The target is a response regulator, and the binder is a nanobody. Nothing here rests on binding measurements: every structure and every outcome is a computed prediction.

Target sequence: MSEDAQDVVLIVEDDESIMFVLGEYLAGLGYRVLKAIDGEQAFEILATKPHLDLMVTDYRLPGGISGVQIAEPAIKLRPELKVIFISGYPQEILDCHSPITRNAPILAKPFDLDTLQEHIQRLLA

Starting nanobody: QVQLQESGGGLVQAGGSLRLSCTTSGFTPNAYGDSWFRQAPGEEREFVGEILWRSDSTRYADSVKGRFTISRDNAKNTFYLQMNSLKTEDTAVYYCARLVFSGRNKLFLKLGPWGQGTQVTVSS

Computed backbone of the complex, before any changes:
Amino acid sequence: MSEDAQDVVLIVEDDESIMFVLGEYLAGLGYRVLKAIDGEQAFEILATKPHLDLMVTDYRLPGGISGVQIAEPAIKLRPELKVIFISGYPQEILDCHSPITRNAPILAKPFDLDTLQEHIQRLLA
Amino acid sequence: QVQLQESGGGLVQAGGSLRLSCTTSGFTPNAYGDSWFRQAPGEEREFVGEILWRSDSTRYADSVKGRFTISRDNAKNTFYLQMNSLKTEDTAVYYCARLVFSGRNKLFLKLGPWGQGTQVTVSS
Repeated sequence: MSEDAQDVVLIVEDDESIMFVLGEYLAGLGYRVLKAIDGEQAFEILATKPHLDLMVTDYRLPGGISGVQIAEPAIKLRPELKVIFISGYPQEILDCHSPITRNAPILAKPFDLDTLQEHIQRLLA
Repeated sequence: QVQLQESGGGLVQAGGSLRLSCTTSGFTPNAYGDSWFRQAPGEEREFVGEILWRSDSTRYADSVKGRFTISRDNAKNTFYLQMNSLKTEDTAVYYCARLVFSGRNKLFLKLGPWGQGTQVTVSS
């Protein structure tokens, strides 16, 4: 076990104001936050093979890329990685038929940041 | 209903300073902060900066970093945009908005009823 284990969260979110809010909130809770505004940045970060405990991602991202398409290869590299999806229409994630969506929490918009924190605590406990 | 009203605009020489005010009223569920936007003639509305209520953390568009500062006075339900070292390209109508998570889509700013904004004109 790392002697200074700080949980690391990757946020995948294309709206800079949402990213600002989420990043500040999670940093204030003591997480190290990595940020990607689209799938390309997310893949660039993942390619550096950083330590990563949690991915919080929108399901719909620019360029037609889904959060599932990012999470699937990330989990293959990191089997203990936890994922939370954020969506305005959660049924689209359930209809995806990916094993990841069966076990990952789906946080429906609108959501309170406290609800997000509760999911994170359960996943990383 | 949230209401936002901008004031403090005017004519100023390049290199000068101006302070804009936004007085806010009303309750907005899922609101987390306040933002400034601007729009020059013939251009799309552009983000300027924002402040989060919980932490007072700020962020700014690259074009204004180091020159513009956002602050709040909660007792007056007012937040401010201090603009220093103004350039002619800062000429625009300035609008304030509330930062809100929305349930229909990704988070987007809930811009209150758009007022007339406040005109800032920077002369060379």

Residues are numbered sequentially along each chain, without an antibody numbering scheme.

The starting design sits across target helices and their neighbouring loops. In the binder's CDR2, E50 and R59 hydrogen-bond to target S17 and touch F20, and R59 also forms a salt bridge with target E16. Binder L52 covers target F20, V21 and E24, binder S57 hydrogen-bonds to E24, and binder R54 rests against target Y25. Y32 of CDR1 meets target L113. In CDR3, F101 lies against target I18, V21 and L113, N105 makes a backbone hydrogen bond with target K109, and K106 pairs with target D14 and D58. Each mutant is built on and compared with the working design, the best one so far.

If E50->M were adopted, would it be worth keeping for binding?

Result: No, predicted binding declines. Binder E50 hydrogen-bonds to target S17 beside F20, and methionine is a poor partner for a hydroxyl. That may be the cost, but the mutant has no reliable pose to inspect.

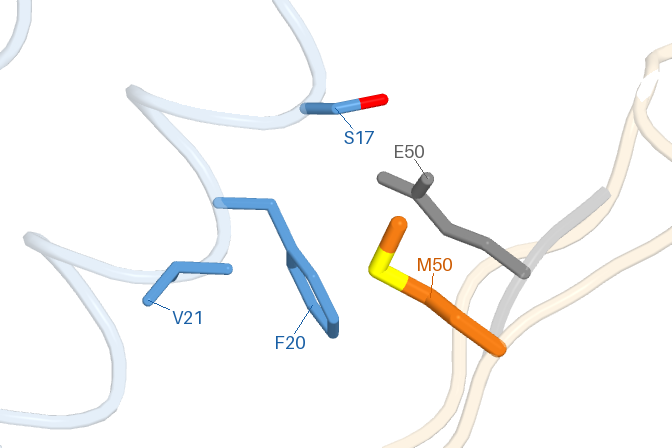
E50->M beside target S17, F20 and V21, with the old side chain gray, the new one orange and target residues blue. Only one of the repeated predictions is pictured each time, with dashes for its possible hydrogen bonds; the text follows the consensus of the predictions, so the two can differ.

Does R54->F make the nanobody bind the target better?

Result: Yes, predicted binding goes up sharply. Binder R54 touched only target Y25, whereas phenylalanine also reaches V21, E24 and L113. An aromatic ring probably suits this largely hydrophobic patch. The mutant becomes the working design.

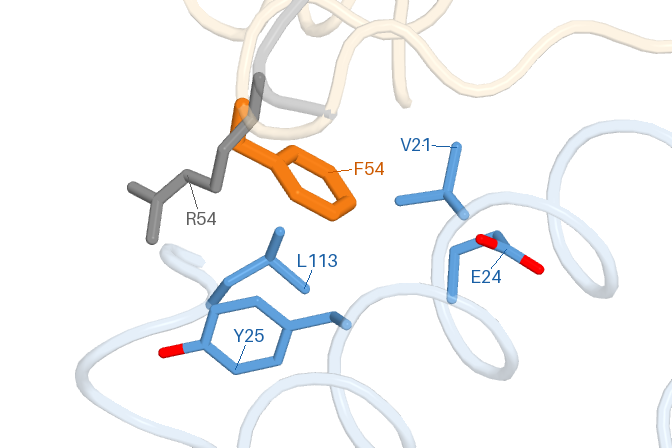
R54->F beside target V21, E24, Y25 and L113.

Could F54->W give the binder a tighter hold?

Result: No, the modelled hold is looser. Tryptophan keeps target E24 and Y25 but loses V21 and L113. The pose moves, breaking hydrogen bonds from binder Y32 to the target F111 backbone and from binder E50 to target S17. The larger ring seems a poorer fit.

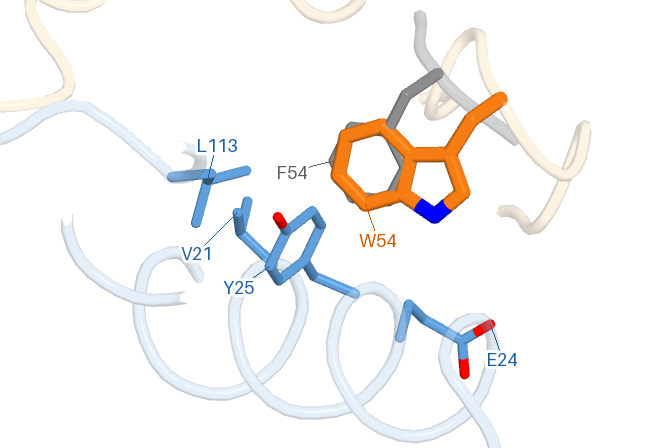
F54->W beside target V21, E24, Y25 and L113.

Would F54->S be worth keeping?

Result: No, computed binding declines steeply. No dependable pose emerges, but serine is presumably too small and polar to replace the ring against target V21, E24, Y25 and L113. Binder F54 stays.

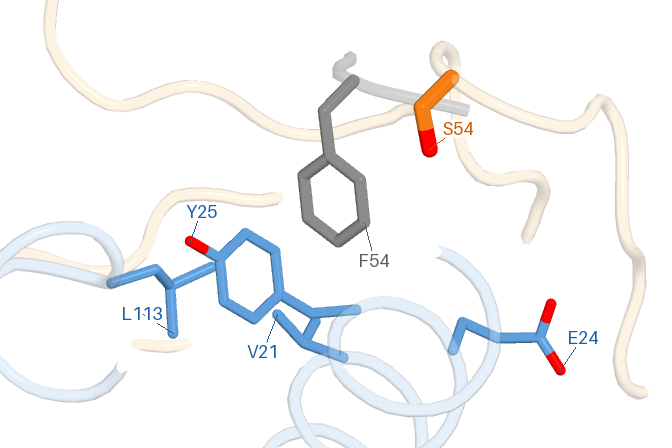
F54->S beside target V21, E24, Y25 and L113.

Does S57->K improve binding?

Result: No, predicted binding stays about the same, and serine remains. Lysine still lies against target F20 and E24 but gives up the hydrogen bond to E24. Despite the opposite charges, no salt bridge appears.

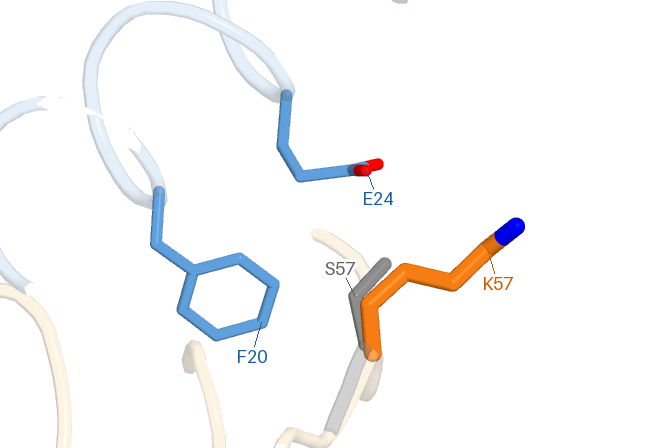
S57->K beside target F20 and E24.

Could F101->Y tighten the hold?

Result: No, a looser hold is predicted. In the working design, binder F101 touches target I18, L22 and F111, while tyrosine keeps only F111. Binder F108 picks up target I18, but binder Y32 loses its bond to the F111 backbone. A hydroxyl at the ring's tip may sit badly among these nonpolar side chains.

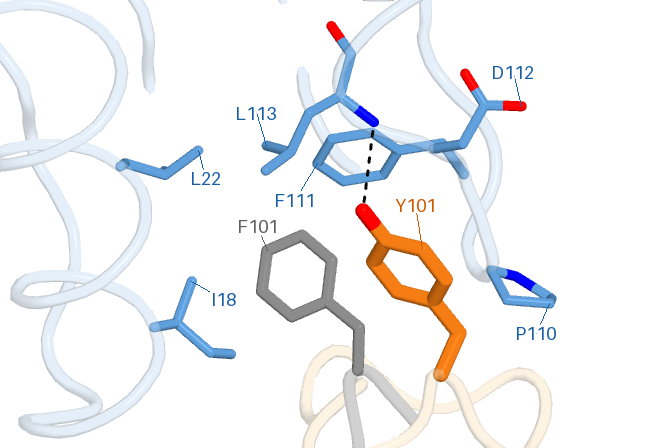
F101->Y beside target I18, L22, P110, F111, D112 and L113.

If F101->T were adopted, would binding benefit?

Result: Yes, predicted binding improves greatly. Threonine gives up target I18 and L22 but stays against F111 and hydrogen-bonds to its backbone. Binder N30 now bonds to that backbone too, while binder Y32 switches from it to target D112. Binder L99 takes over from F54 at target V21. This polar network appears to outweigh the lost hydrophobic contact, and T101 joins F54 in the working design.

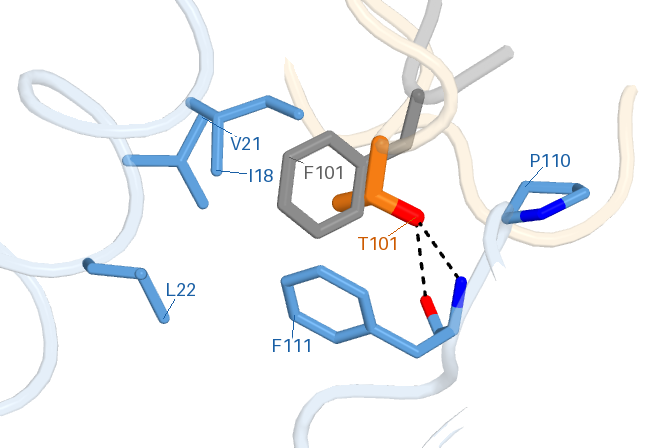
F101->T beside target I18, V21, L22, P110 and F111.

Does S55->A make for better binding?

Result: No, it is predicted to bind far worse. Both side chains merely graze target E24, yet the pose changes and binder N30 loses target P110 and F111. The local contacts do not explain so large an effect.

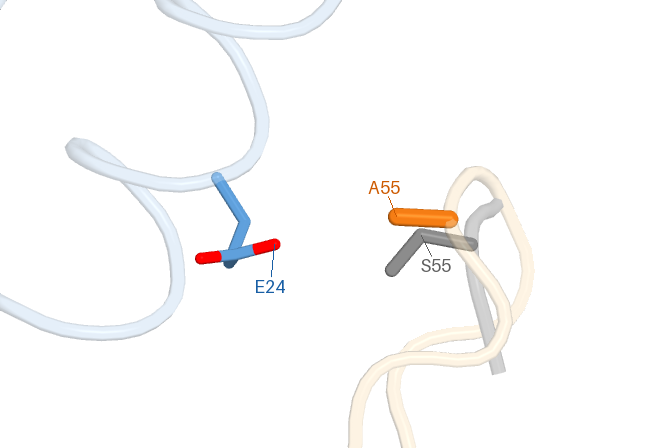
S55->A beside target E24.

Could T101->A give a firmer grip?

Result: No, the computed grip is much looser. Alanine cannot make threonine's side-chain bond to the target F111 backbone and finds no lasting contact. The binder shifts, its K106 reaching target P110 as its N30 leaves P110 and F111. Smallness alone does not seem to explain threonine's advantage.

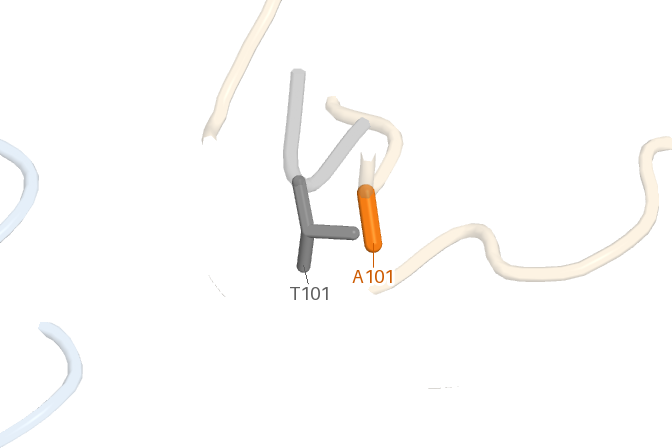
T101->A, with the old binder laid onto the new pose and no target residue close enough to draw.

Would E50->T be worth adopting?

Result: No, predicted binding falls a long way. Threonine loses the bond to target S17 and only brushes F20. In the altered pose, binder K106 pairs with target D14 and binder F108 meets target I18, but binder N30 loses target P110 and F111. Taken with methionine, this suggests the position needs both reach and a good hydrogen-bond acceptor.

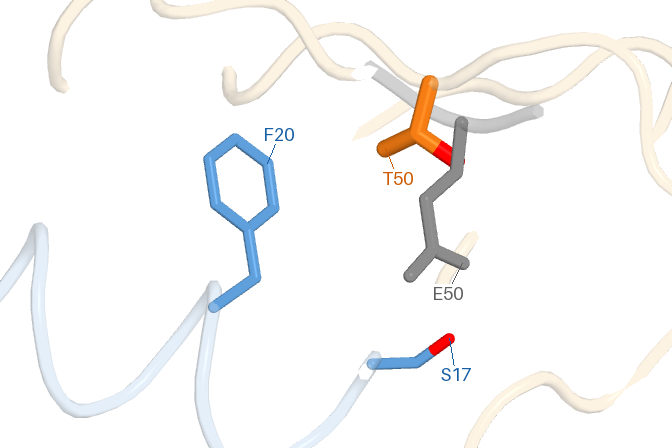
E50->T beside target S17 and F20.

Does R59->H help the nanobody bind?

Result: No, modelled binding is worse. Histidine keeps target F20 but loses the E16 salt bridge and the S17 hydrogen bond, probably because it is shorter and mostly uncharged. Binder N30 and Y32 also lose their bonds to the target backbone.

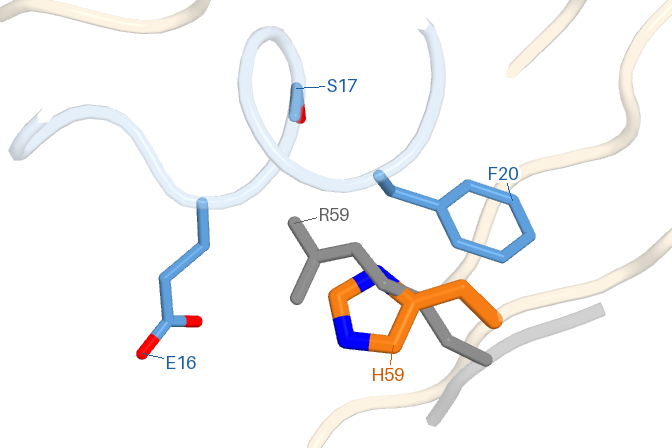
R59->H beside target E16, S17 and F20.

Could T101->D strengthen the hold?

Result: No, a far weaker hold is expected. Aspartate touches target I18 and forms a salt bridge with K109, but it loses F111 and approaches the negative charge of target E13. The pose moves, and binder N30 and Y32 lose hydrogen bonds. Repulsion and the broken network likely cost more than the salt bridge returns.

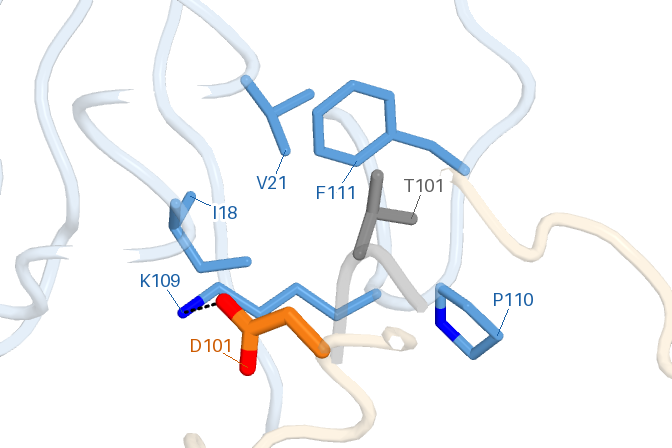
T101->D beside target I18, V21, K109, P110 and F111.

If S55->K were made, would it be worth keeping?

Result: No, predicted binding drops heavily. Binder S55 has only glancing contact with target E24, and the lysine mutant cannot be placed with confidence, so the cause remains unclear.

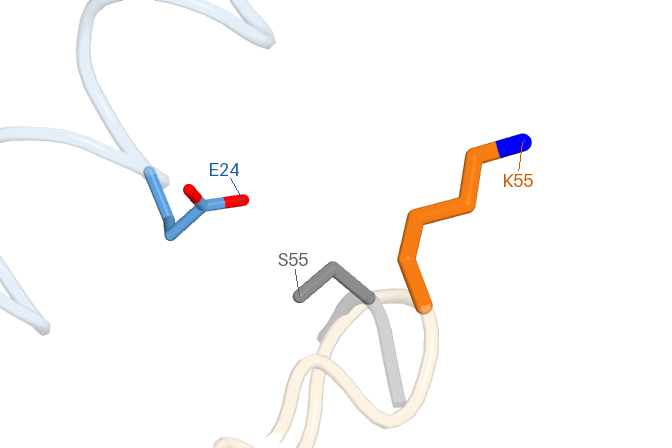
S55->K beside target E24, with the mutant laid onto the earlier design's pose.

Does R104->Y make the binder bind better?

Result: No, computed binding is about the same, so arginine stays. Tyrosine keeps the backbone hydrogen bond with target D15 and still touches S17, though it no longer bonds to S17. A main-chain bond can survive a change of side chain, which may explain the tolerance.

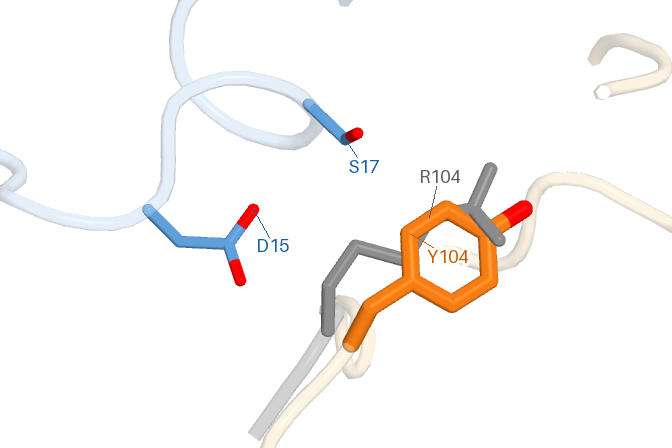
R104->Y beside target D15 and S17.

Could L99->F give a tighter hold?

Result: No, the predicted hold is much looser. Leucine touches target S17 and V21, while phenylalanine keeps only V21. Binder N30 also loses target F111, and binder S102 loses target P110. The extra bulk may disturb how the binder meets that target loop.

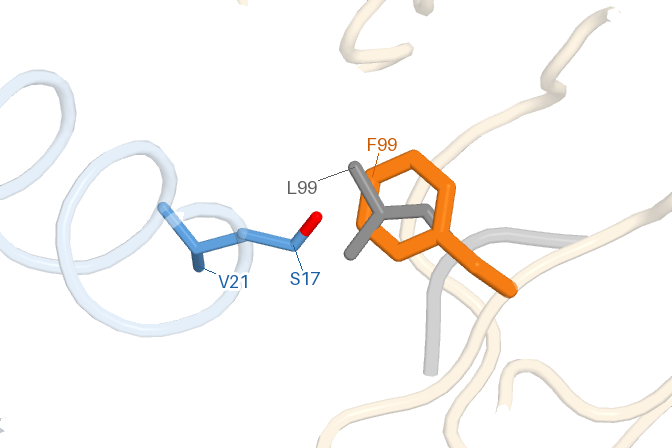
L99->F beside target S17 and V21.

Would N30->Y be worth adopting?

Result: Not especially; predicted binding barely changes, and asparagine stays. Tyrosine lies along target P110 and F111 and extends to D112, but the bond to the F111 backbone goes, as does binder Y32's bond to D112. Broader contact may offset those losses.

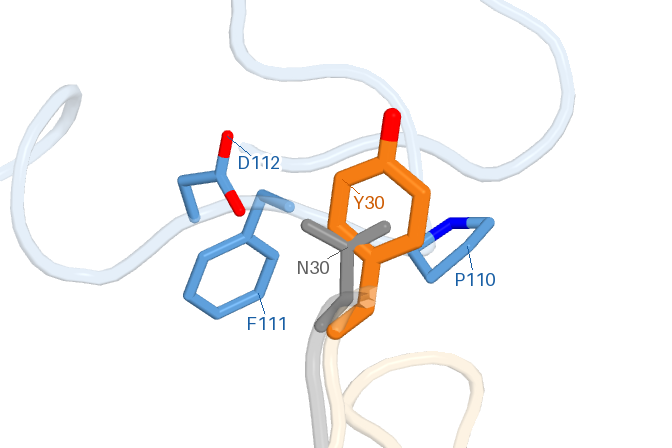
N30->Y beside target P110, F111 and D112.

Does T101->L improve binding?

Result: No, modelled binding is far worse. Leucine touches target I18, V21, F111 and L113 but lacks threonine's bond to the F111 backbone. The binder settles differently, its N30 losing target F111 and its Y32 losing the bond to target D112. Added hydrophobic contact apparently cannot replace the polar network.

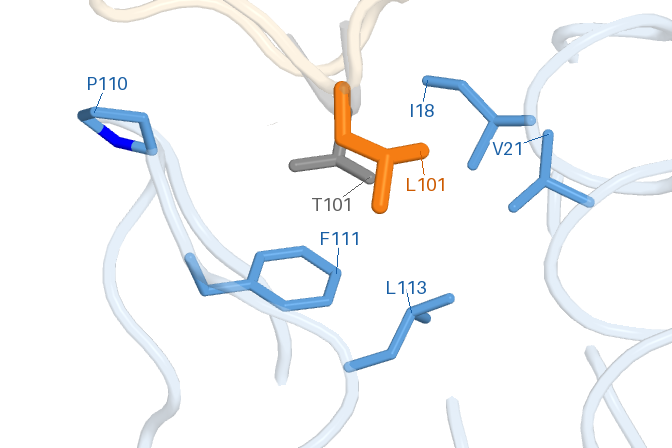
T101->L beside target I18, V21, P110, F111 and L113.

Could V100->I firm up the hold?

Result: No, the predicted hold stays similar, and valine remains. Valine rests against target P110 while isoleucine only skims it, so the extra carbon seems to add nothing useful.

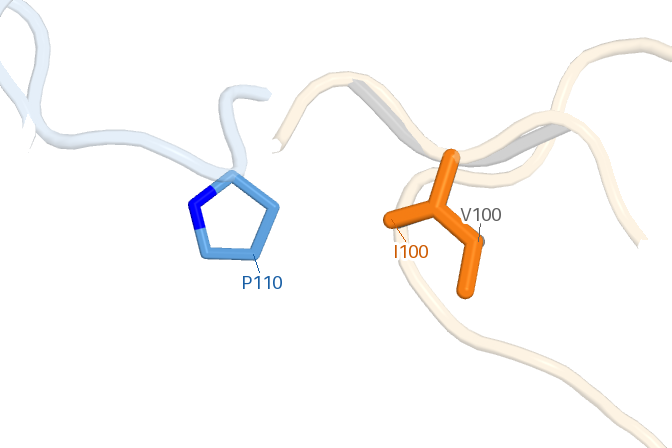
V100->I beside target P110.

The best design overall carries R54->F and F101->T. It is predicted to bind far better than the start, and its interface is modelled with confidence.

Final nanobody: QVQLQESGGGLVQAGGSLRLSCTTSGFTPNAYGDSWFRQAPGEEREFVGEILWFSDSTRYADSVKGRFTISRDNAKNTFYLQMNSLKTEDTAVYYCARLVTSGRNKLFLKLGPWGQGTQVTVSS

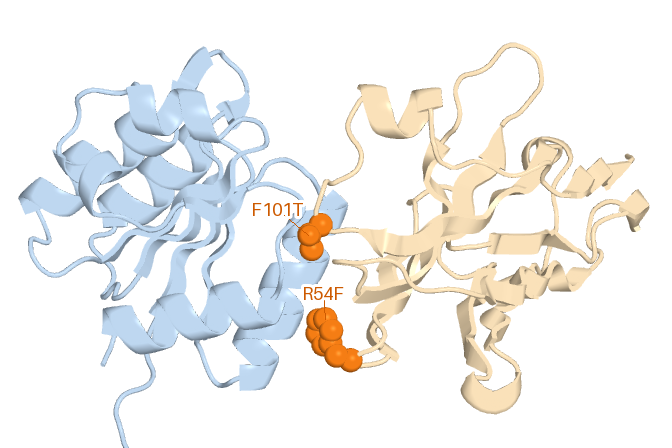
The whole final complex, with the target pale blue, the binder pale orange and the side chains from R54->F and F101->T as orange spheres.

On the target's helical surface, the predictions favor phenylalanine at binder position 54, against target E24, Y25 and L113, over arginine, tryptophan or serine. They also favor long, charged side chains at binder E50 and R59, which both reach target S17, with R59 pairing with target E16. Leucine suits binder position 99, beside target S17 and V21, better than a bulkier ring does.

At the target loop around F111, the predictions favor threonine at binder position 101, a short side chain whose hydroxyl can bond to the target backbone. Aromatic rings, leucine, alanine and aspartate all fare worse there. Binder N30 and Y32 add hydrogen bonds nearby and binder L52 covers the helix, although Y32 and L52 are untested by any edit.

Binder positions 30, 57, 100 and 104 tolerate the edits tried without a predicted gain. The changes to avoid, on these predictions, are those that give up the polar contacts of binder E50, R59 and T101, enlarge F54 or L99, or replace S55, which appears to matter far more than its faint contact suggests.